# Recognizing a Strand Surface of Adenylate Cyclase with a Nanobody

A protein surface that interleaves charged and nonpolar groups poses two problems at once: a binder must cover the hydrophobic patches and compensate any charges it removes from water. The site considered here, on a class IV adenylate cyclase from a Spirochaetota bacterium, sets glutamates and arginines among aliphatic and aromatic side chains, mostly on β-strands.

Target sequence: MLEVEIKSRCSDLDGVKKTIVESGGTFISTEVEEDWYFNHPGRDFGKTDEALRIRKVNDMVFCTYKGPKLGGKTKTRFEKEVQIHDAVAMQEILQKLGFILYGTVQKKRDVYLLNEVTICCDDVKGLGTFVELEMISNNKEEAEKRLFALAEKLGLSDFITTSYLEMVKGE

Starting nanobody: DVQLQESGGGLVQAGGSLRLSCAASGSFHRFYAVGWWRQAPGKEREFVARILRNGAKDLADSVKGRFTISIDSAENTLALQMNRLKPEDTAVYYCFALRRGEYWGQGTQVTVSS

Backbone model:
Amino acid sequence: MLEVEIKSRCSDLDGVKKTIVESGGTFISTEVEEDWYFNHPGRDFGKTDEALRIRKVNDMVFCTYKGPKLGGKTKTRFEKEVQIHDAVAMQEILQKLGFILYGTVQKKRDVYLLNEVTICCDDVKGLGTFVELEMISNNKEEAEKRLFALAEKLGLSDFITTSYLEMVKGE
Amino acid sequence: DVQLQESGGGLVQAGGSLRLSCAASGSFHRFYAVGWWRQAPGKEREFVARILRNGAKDLADSVKGRFTISIDSAENTLALQMNRLKPEDTAVYYCFALRRGEYWGQGTQVTVSS
């Protein structure tokens, strides 16, 4: 099973949200997310294609590791996520182990489901507004076609591959 | 990868009660939504109940007042308490979770005899 994702800049989130609902989509939740990304001087996750993150989402906190892409024709990664209760304590643990706080991303995310596609309408502090479309599929090419076709129906045309963290860091 | 496993189904007389449980291969709180859908023979799968990550609950009109959905954080299980069961509630009940896609359990049979 493959997680397939596309992302677009979008200046009219309200219009996209309206179109999602009119197309039969279901609003799932509004999430206020604050992500703390960590790097290590001896490993440089930017070069190794790794990520270590503490995510505060509403009243919950999660610690997530994402490994490099496993190769092949997909964007598959090893990922492990655990819920924790104390973001500051976890940050202190990571810092004692030699990690450094590398960047933060804050966003308000509205999550919709339309058929098999998860649609996230993001308002990212300091960066603007974006839409992410993602689905799970056994066929990457077919999933990409479906995601781009849906994105066109939503009026999205400014696709990007840059992460929010990369944008915050000026990359 | 997400794995969901239902339990608690069975045969019950009309007016009786059952409690369905769903275990996941990780914390239920990591999902945007978790819940239950059901499918009677020859019919489309239909919504029963869900909990959103923010704690909000939604139930189908046909089960409001009779069914209760909850997460037991200590047991890390999603539960569906079904009271005053009717023959119309006979179906395969599926655990459902949403995070970057839809995840479904294998289903558990509930049969309500008149």

All structures and outcomes come from computational prediction of the interface, and none has been confirmed by experiment. Numbering runs sequentially along each chain, without an antibody scheme. Each design applies script-chosen substitutions to the running best, initially the starting nanobody.

## 1. His29Phe

Binder His29, in the first recognition loop (CDR1), rests against target Met60 and Gln83. With phenylalanine, the design ranks about the same, and histidine stays. The new ring only grazes target Met60, Phe62 and Gln83, so its greater hydrophobicity probably finds little use.

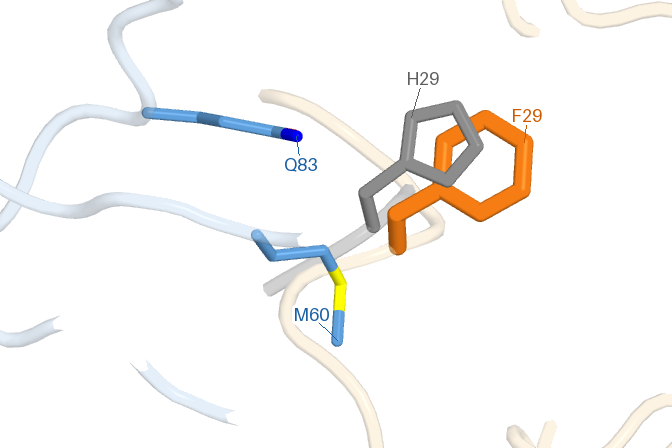
His29Phe near target Met60 and Gln83, with the old side chain in gray, the new one in orange and target residues in blue. These views use one predicted model apiece and draw its polar contacts as dashes; the discussion ignores those that don't recur across predictions.

## 2. Leu98Ile

Binder Leu98, in CDR3, lies against target Ile28 and Leu113. Isoleucine is expected to enhance affinity and enters the running best. Its partners are unchanged, so the contacts alone do not explain the gain. Branching closer to the backbone may fit this nonpolar patch better or steady the loop.

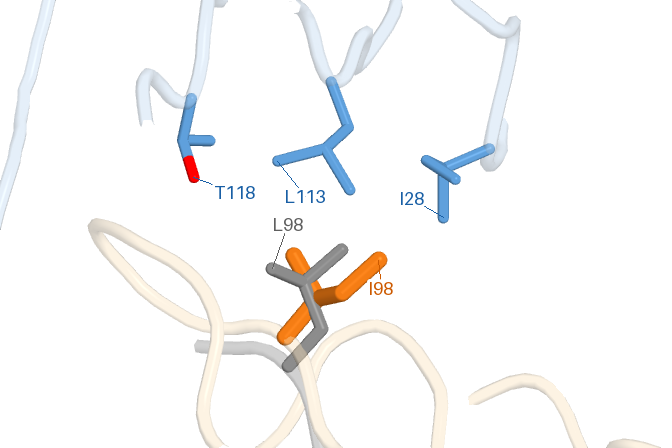
Leu98Ile with target Ile28, Leu113 and Thr118.

## 3. Tyr32Phe and Arg53Asn

Binder Tyr32, in CDR1, contacts target Glu31, Arg109 and Val111 and hydrogen-bonds to that arginine. Binder Arg53, in CDR2, forms a salt bridge with target Glu31 and leans on Met60. The double substitution ranks far lower and is discarded. No reliable binding geometry emerges. Removing both a hydroxyl and a positive charge plausibly undoes neighboring polar interactions, but this design cannot apportion the loss.

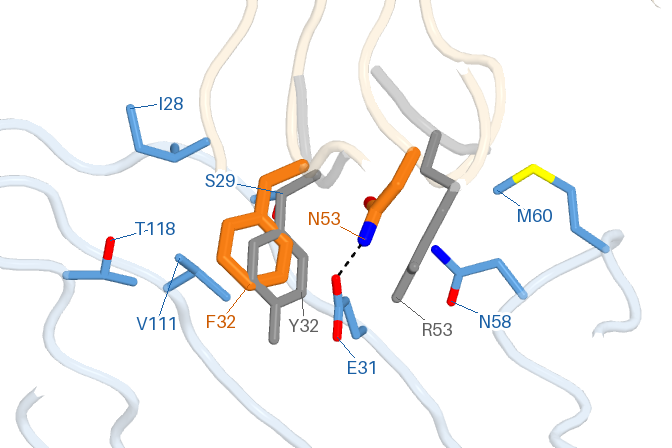
Tyr32Phe and Arg53Asn amid target residues including Glu31, Met60 and Val111.

## 4. Gly101Asp

Binder Gly101, in CDR3, hydrogen-bonds through its backbone to target Thr118. Aspartate makes a much poorer predicted binder, so glycine remains. The nanobody can no longer be placed with confidence. A backbone this close to the target may leave no room for a side chain, particularly an acidic one near target Glu116 and Glu134.

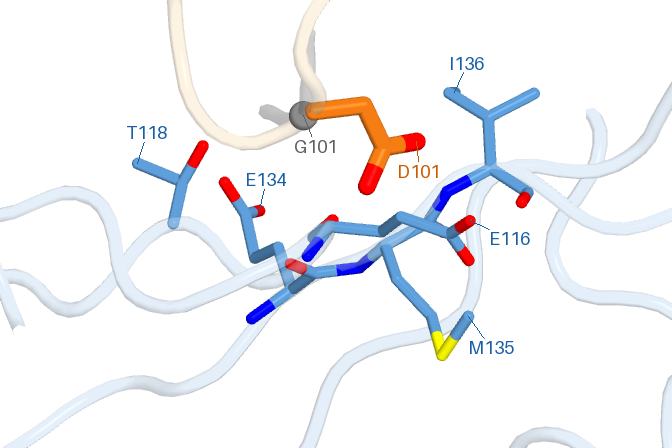
Gly101Asp overlaid on the earlier design's pose, near target Glu116, Thr118 and Glu134.

## 5. Arg53Trp

Tryptophan replaces the binder arginine that pairs with target Glu31 and touches Met60. The substitution is expected to reduce affinity sharply and is dropped. The prediction settles on no dependable complex. An indole could cover methionine, but it is bulky and offers the glutamate no countercharge, which may explain the loss.

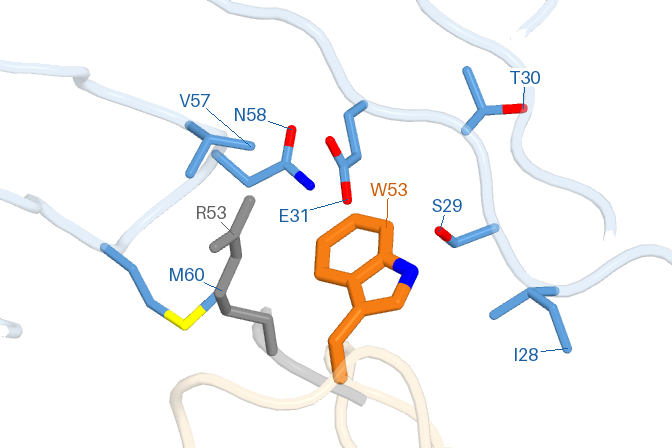
Arg53Trp with nearby target residues, including Glu31, Val57 and Met60.

## 6. Arg53Lys

Lysine keeps the positive charge with which binder Arg53 meets target Glu31, beside Met60. This design ranks far below the running best, and arginine is retained. Its docking arrangement is uncertain. Charge alone appears insufficient: arginine's longer reach and flat guanidinium group, able to donate several hydrogen bonds, probably matter too.

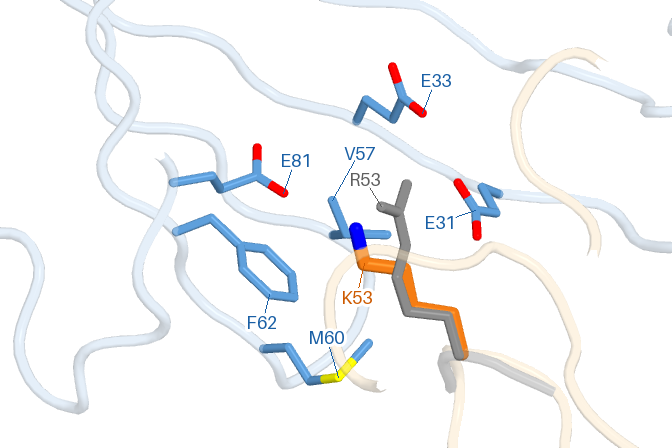
Arg53Lys superimposed on the earlier design's pose, near target Glu31, Met60 and Phe62.

## 7. His29Phe and Glu102Ile

In the running best, binder His29 only brushes target Phe62 and Gln83, while binder Glu102, in CDR3, sits against target Glu116. The pair yields a better predicted binder, and both substitutions carry forward. Phe29 now meets target Met60, and Ile102 contacts target Leu113 and Glu116.

Relief of repulsion between two glutamates, with added nonpolar contact, is a likely reason. The neutral result of design 1 points toward position 102, although that comparison predates Leu98Ile.

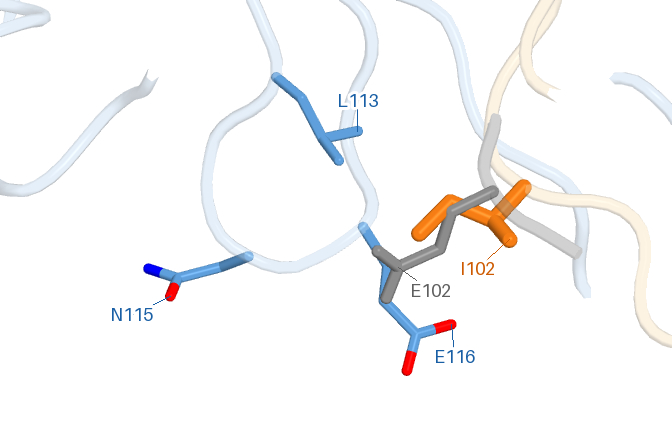
Glu102Ile beside target Leu113, Asn115 and Glu116.

## 8. Ser27Gly

Binder Ser27, in CDR1, makes a hydrogen bond to target Gln83. Glycine leaves predicted affinity essentially unchanged, and serine is kept. The glycine has no persistent contact with the target. The lost bond seems to contribute little, as is common where water can serve as an alternative partner.

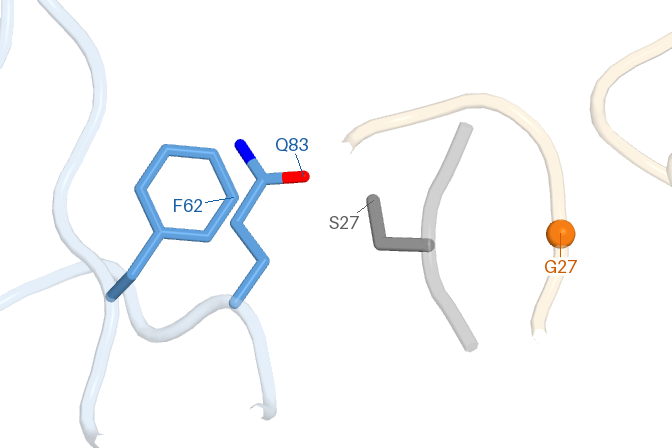
Ser27Gly with target Phe62 and Gln83.

## 9. Arg100His

Binder Arg100, in CDR3, contacts target Glu3 and Glu134, forming a salt bridge with the former, but also lies near the positive target Lys66. With histidine, the design ranks higher and becomes the running best. His100 touches both glutamates, hydrogen-bonds to Glu3 and adds a backbone-to-backbone hydrogen bond with target Ile136. A compact, mostly neutral ring may preserve polar contact while easing repulsion and letting the main chains pair.

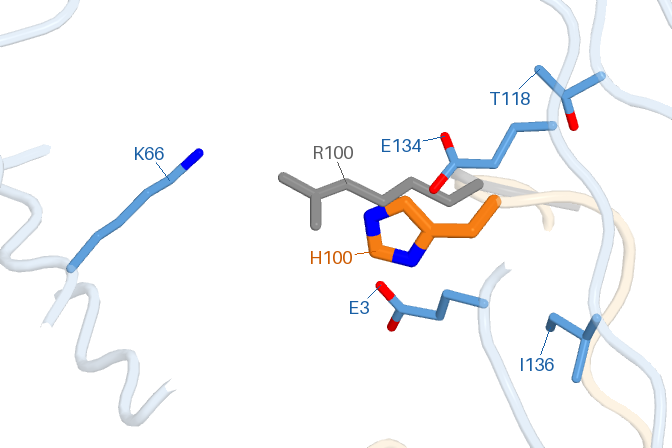
Arg100His among target Glu3, Lys66, Thr118, Glu134 and Ile136.

## 10. Arg53Asn

Binder Arg53 at this stage bridges to target Glu31 and lies along Val57 and Met60. Asparagine is expected to reduce affinity and is not adopted. It hydrogen-bonds to Glu31 but loses both nonpolar contacts, suggesting that a short, neutral amide does only part of arginine's work. The drop is milder than in design 3, though the changed background prevents assigning the difference to Tyr32Phe.

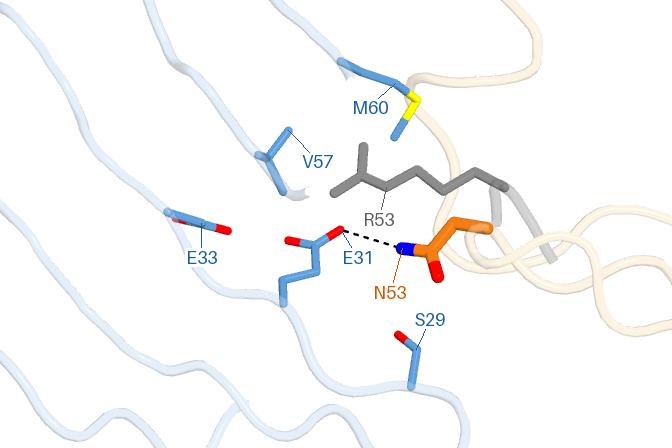
Arg53Asn with target residues including Glu31, Val57 and Met60.

## 11. Phe28Leu and Leu52Val

Binder Phe28, in CDR1, has no consistent target partner, while binder Leu52, in CDR2, presses on target Ile28. Together the substitutions are expected to enhance affinity, and both join the running best. Leu28 likewise lacks a partner, and Val52 merely skims target Ile28 and Ser29.

The added contacts lie elsewhere: binder Tyr32 against target Arg109 and Cys120, and binder Arg50 against target Ile28. Smaller side chains may let neighboring residues settle closer, but neither substitution can be credited alone.

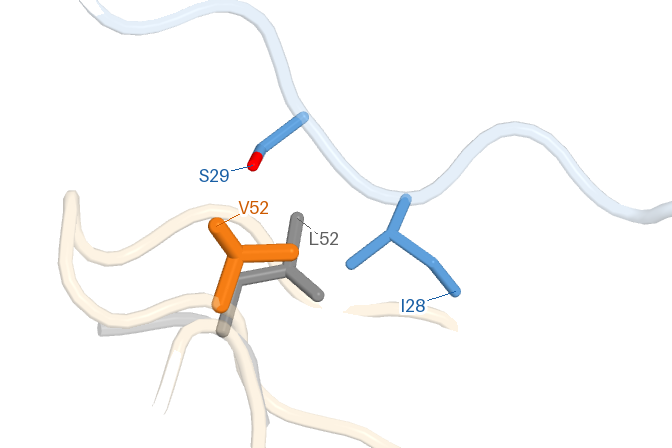
Leu52Val beside target Ile28 and Ser29.

## 12. Arg53Leu and Ile102His

Binder Arg53 engages target Glu31 and Met60, and binder Ile102 rests on target Glu116. Replacing both gives a far poorer predicted binder, which is set aside. No trustworthy pose is available to interpret. Loss of the salt bridge would fit the earlier results at position 53, while the histidine's share is unknown.

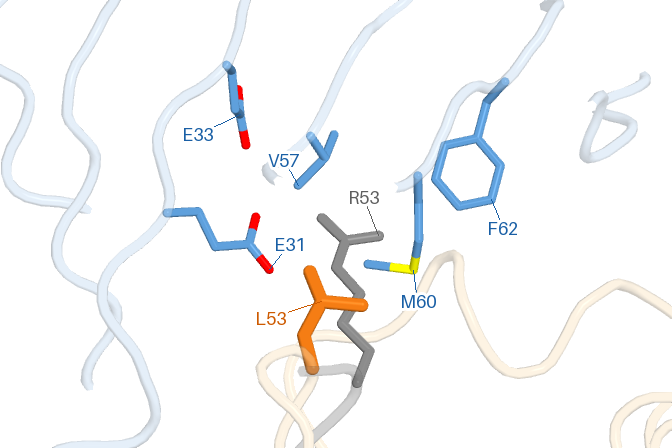
Arg53Leu placed on the earlier design's pose, near target Glu31, Val57 and Met60.

## 13. Ile102Lys

Lysine replaces binder Ile102, whose side chain adjoins target Glu116. The design ranks lower, so isoleucine stays. Lys102 nevertheless forms a salt bridge with Glu116 and touches target Leu113, and binder His100 gains a main-chain hydrogen bond with target Met135. These contacts do not explain the decline. Possibly the ion pair fails to repay the cost of stripping water from lysine.

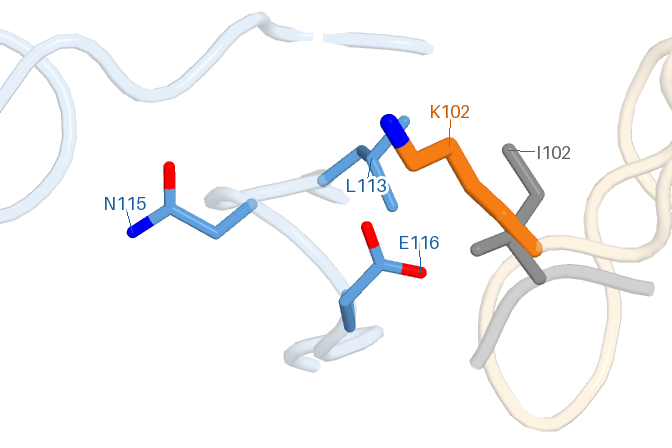
Ile102Lys with target Leu113, Asn115 and Glu116.

## 14. Ala33Val

Binder Ala33, in CDR1, makes only glancing contact with target Ile28. Valine is expected to reduce affinity, and alanine is retained. Val33 fits against Ile28, but binder Arg50 and Ile98 both lose their hold on that residue. The larger side chain seems to crowd out useful neighbors, a cost apparently not offset by a new backbone bond between binder His100 and target Met135.

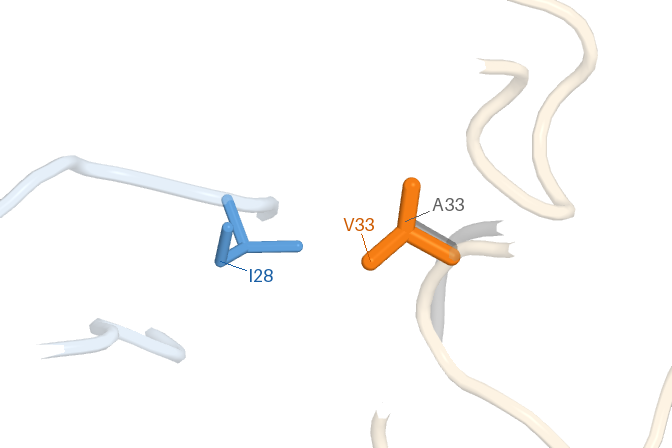
Ala33Val next to target Ile28.

## 15. Ser27Glu and Arg53Gly

Binder Ser27 lightly touches target Phe62 and Gln83, while binder Arg53 pairs with target Glu31 and contacts Met60. This design ranks far lower, leaving the running best unchanged. Glu27 finds no stable partner, and Gly53 scarcely reaches target Asn58 and Met60.

Binder Arg50 leaves target Ile28, and binder Arg99 loses its salt bridge to target Glu81. Arg99 also escapes the like charge of the target's own Arg53, and binder His100 gains the backbone bond to target Met135. Losing the Glu31 bridge may shift the whole interface, although Ser27Glu could contribute.

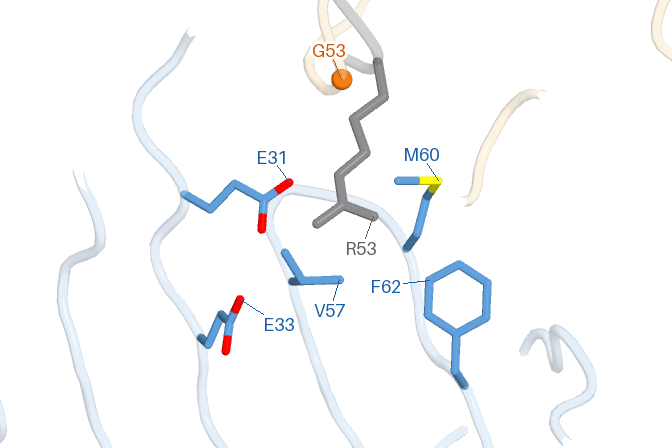
Arg53Gly with target residues including Glu31, Met60 and Phe62.

## The resulting nanobody

Design 11 is the overall best, carrying Phe28Leu, His29Phe, Leu52Val, Leu98Ile, Arg100His and Glu102Ile. It ranks far above the start, and its interface is predicted with confidence.

Final sequence: DVQLQESGGGLVQAGGSLRLSCAASGSLFRFYAVGWWRQAPGKEREFVARIVRNGAKDLADSVKGRFTISIDSAENTLALQMNRLKPEDTAVYYCFAIRHGIYWGQGTQVTVSS

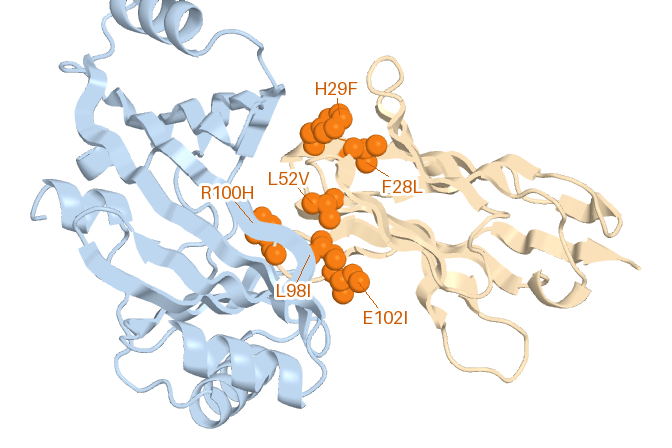
The final complex, with the target in pale blue, the binder in pale orange and side chains that differ from the start as orange spheres.

## What this target wants from a binder

The predictions most consistently favor arginine at binder position 53, joining a salt bridge to target Glu31 with packing against Met60. Nearby, binder Tyr32 hydrogen-bonds to target Arg109, and binder Phe29 covers target Met60 and Phe62, although neither ring has a separately demonstrated benefit.

In CDR3, they favor isoleucine at 98 against target Ile28 and Leu113, histidine at 100 beside target Glu3 and Glu134, glycine at 101 against target Thr118, and isoleucine over either charged residue tried at 102. Binder Arg99 and Tyr103, never varied, add contacts with target Glu81 and Ile136, respectively. In the other loops, smaller residues at binder positions 28 and 52 are favored as a pair.

The changes to avoid, by these predictions, are replacing binder Arg53, even with lysine, putting aspartate at 101, and enlarging Ala33 to valine where other binder residues already cover target Ile28.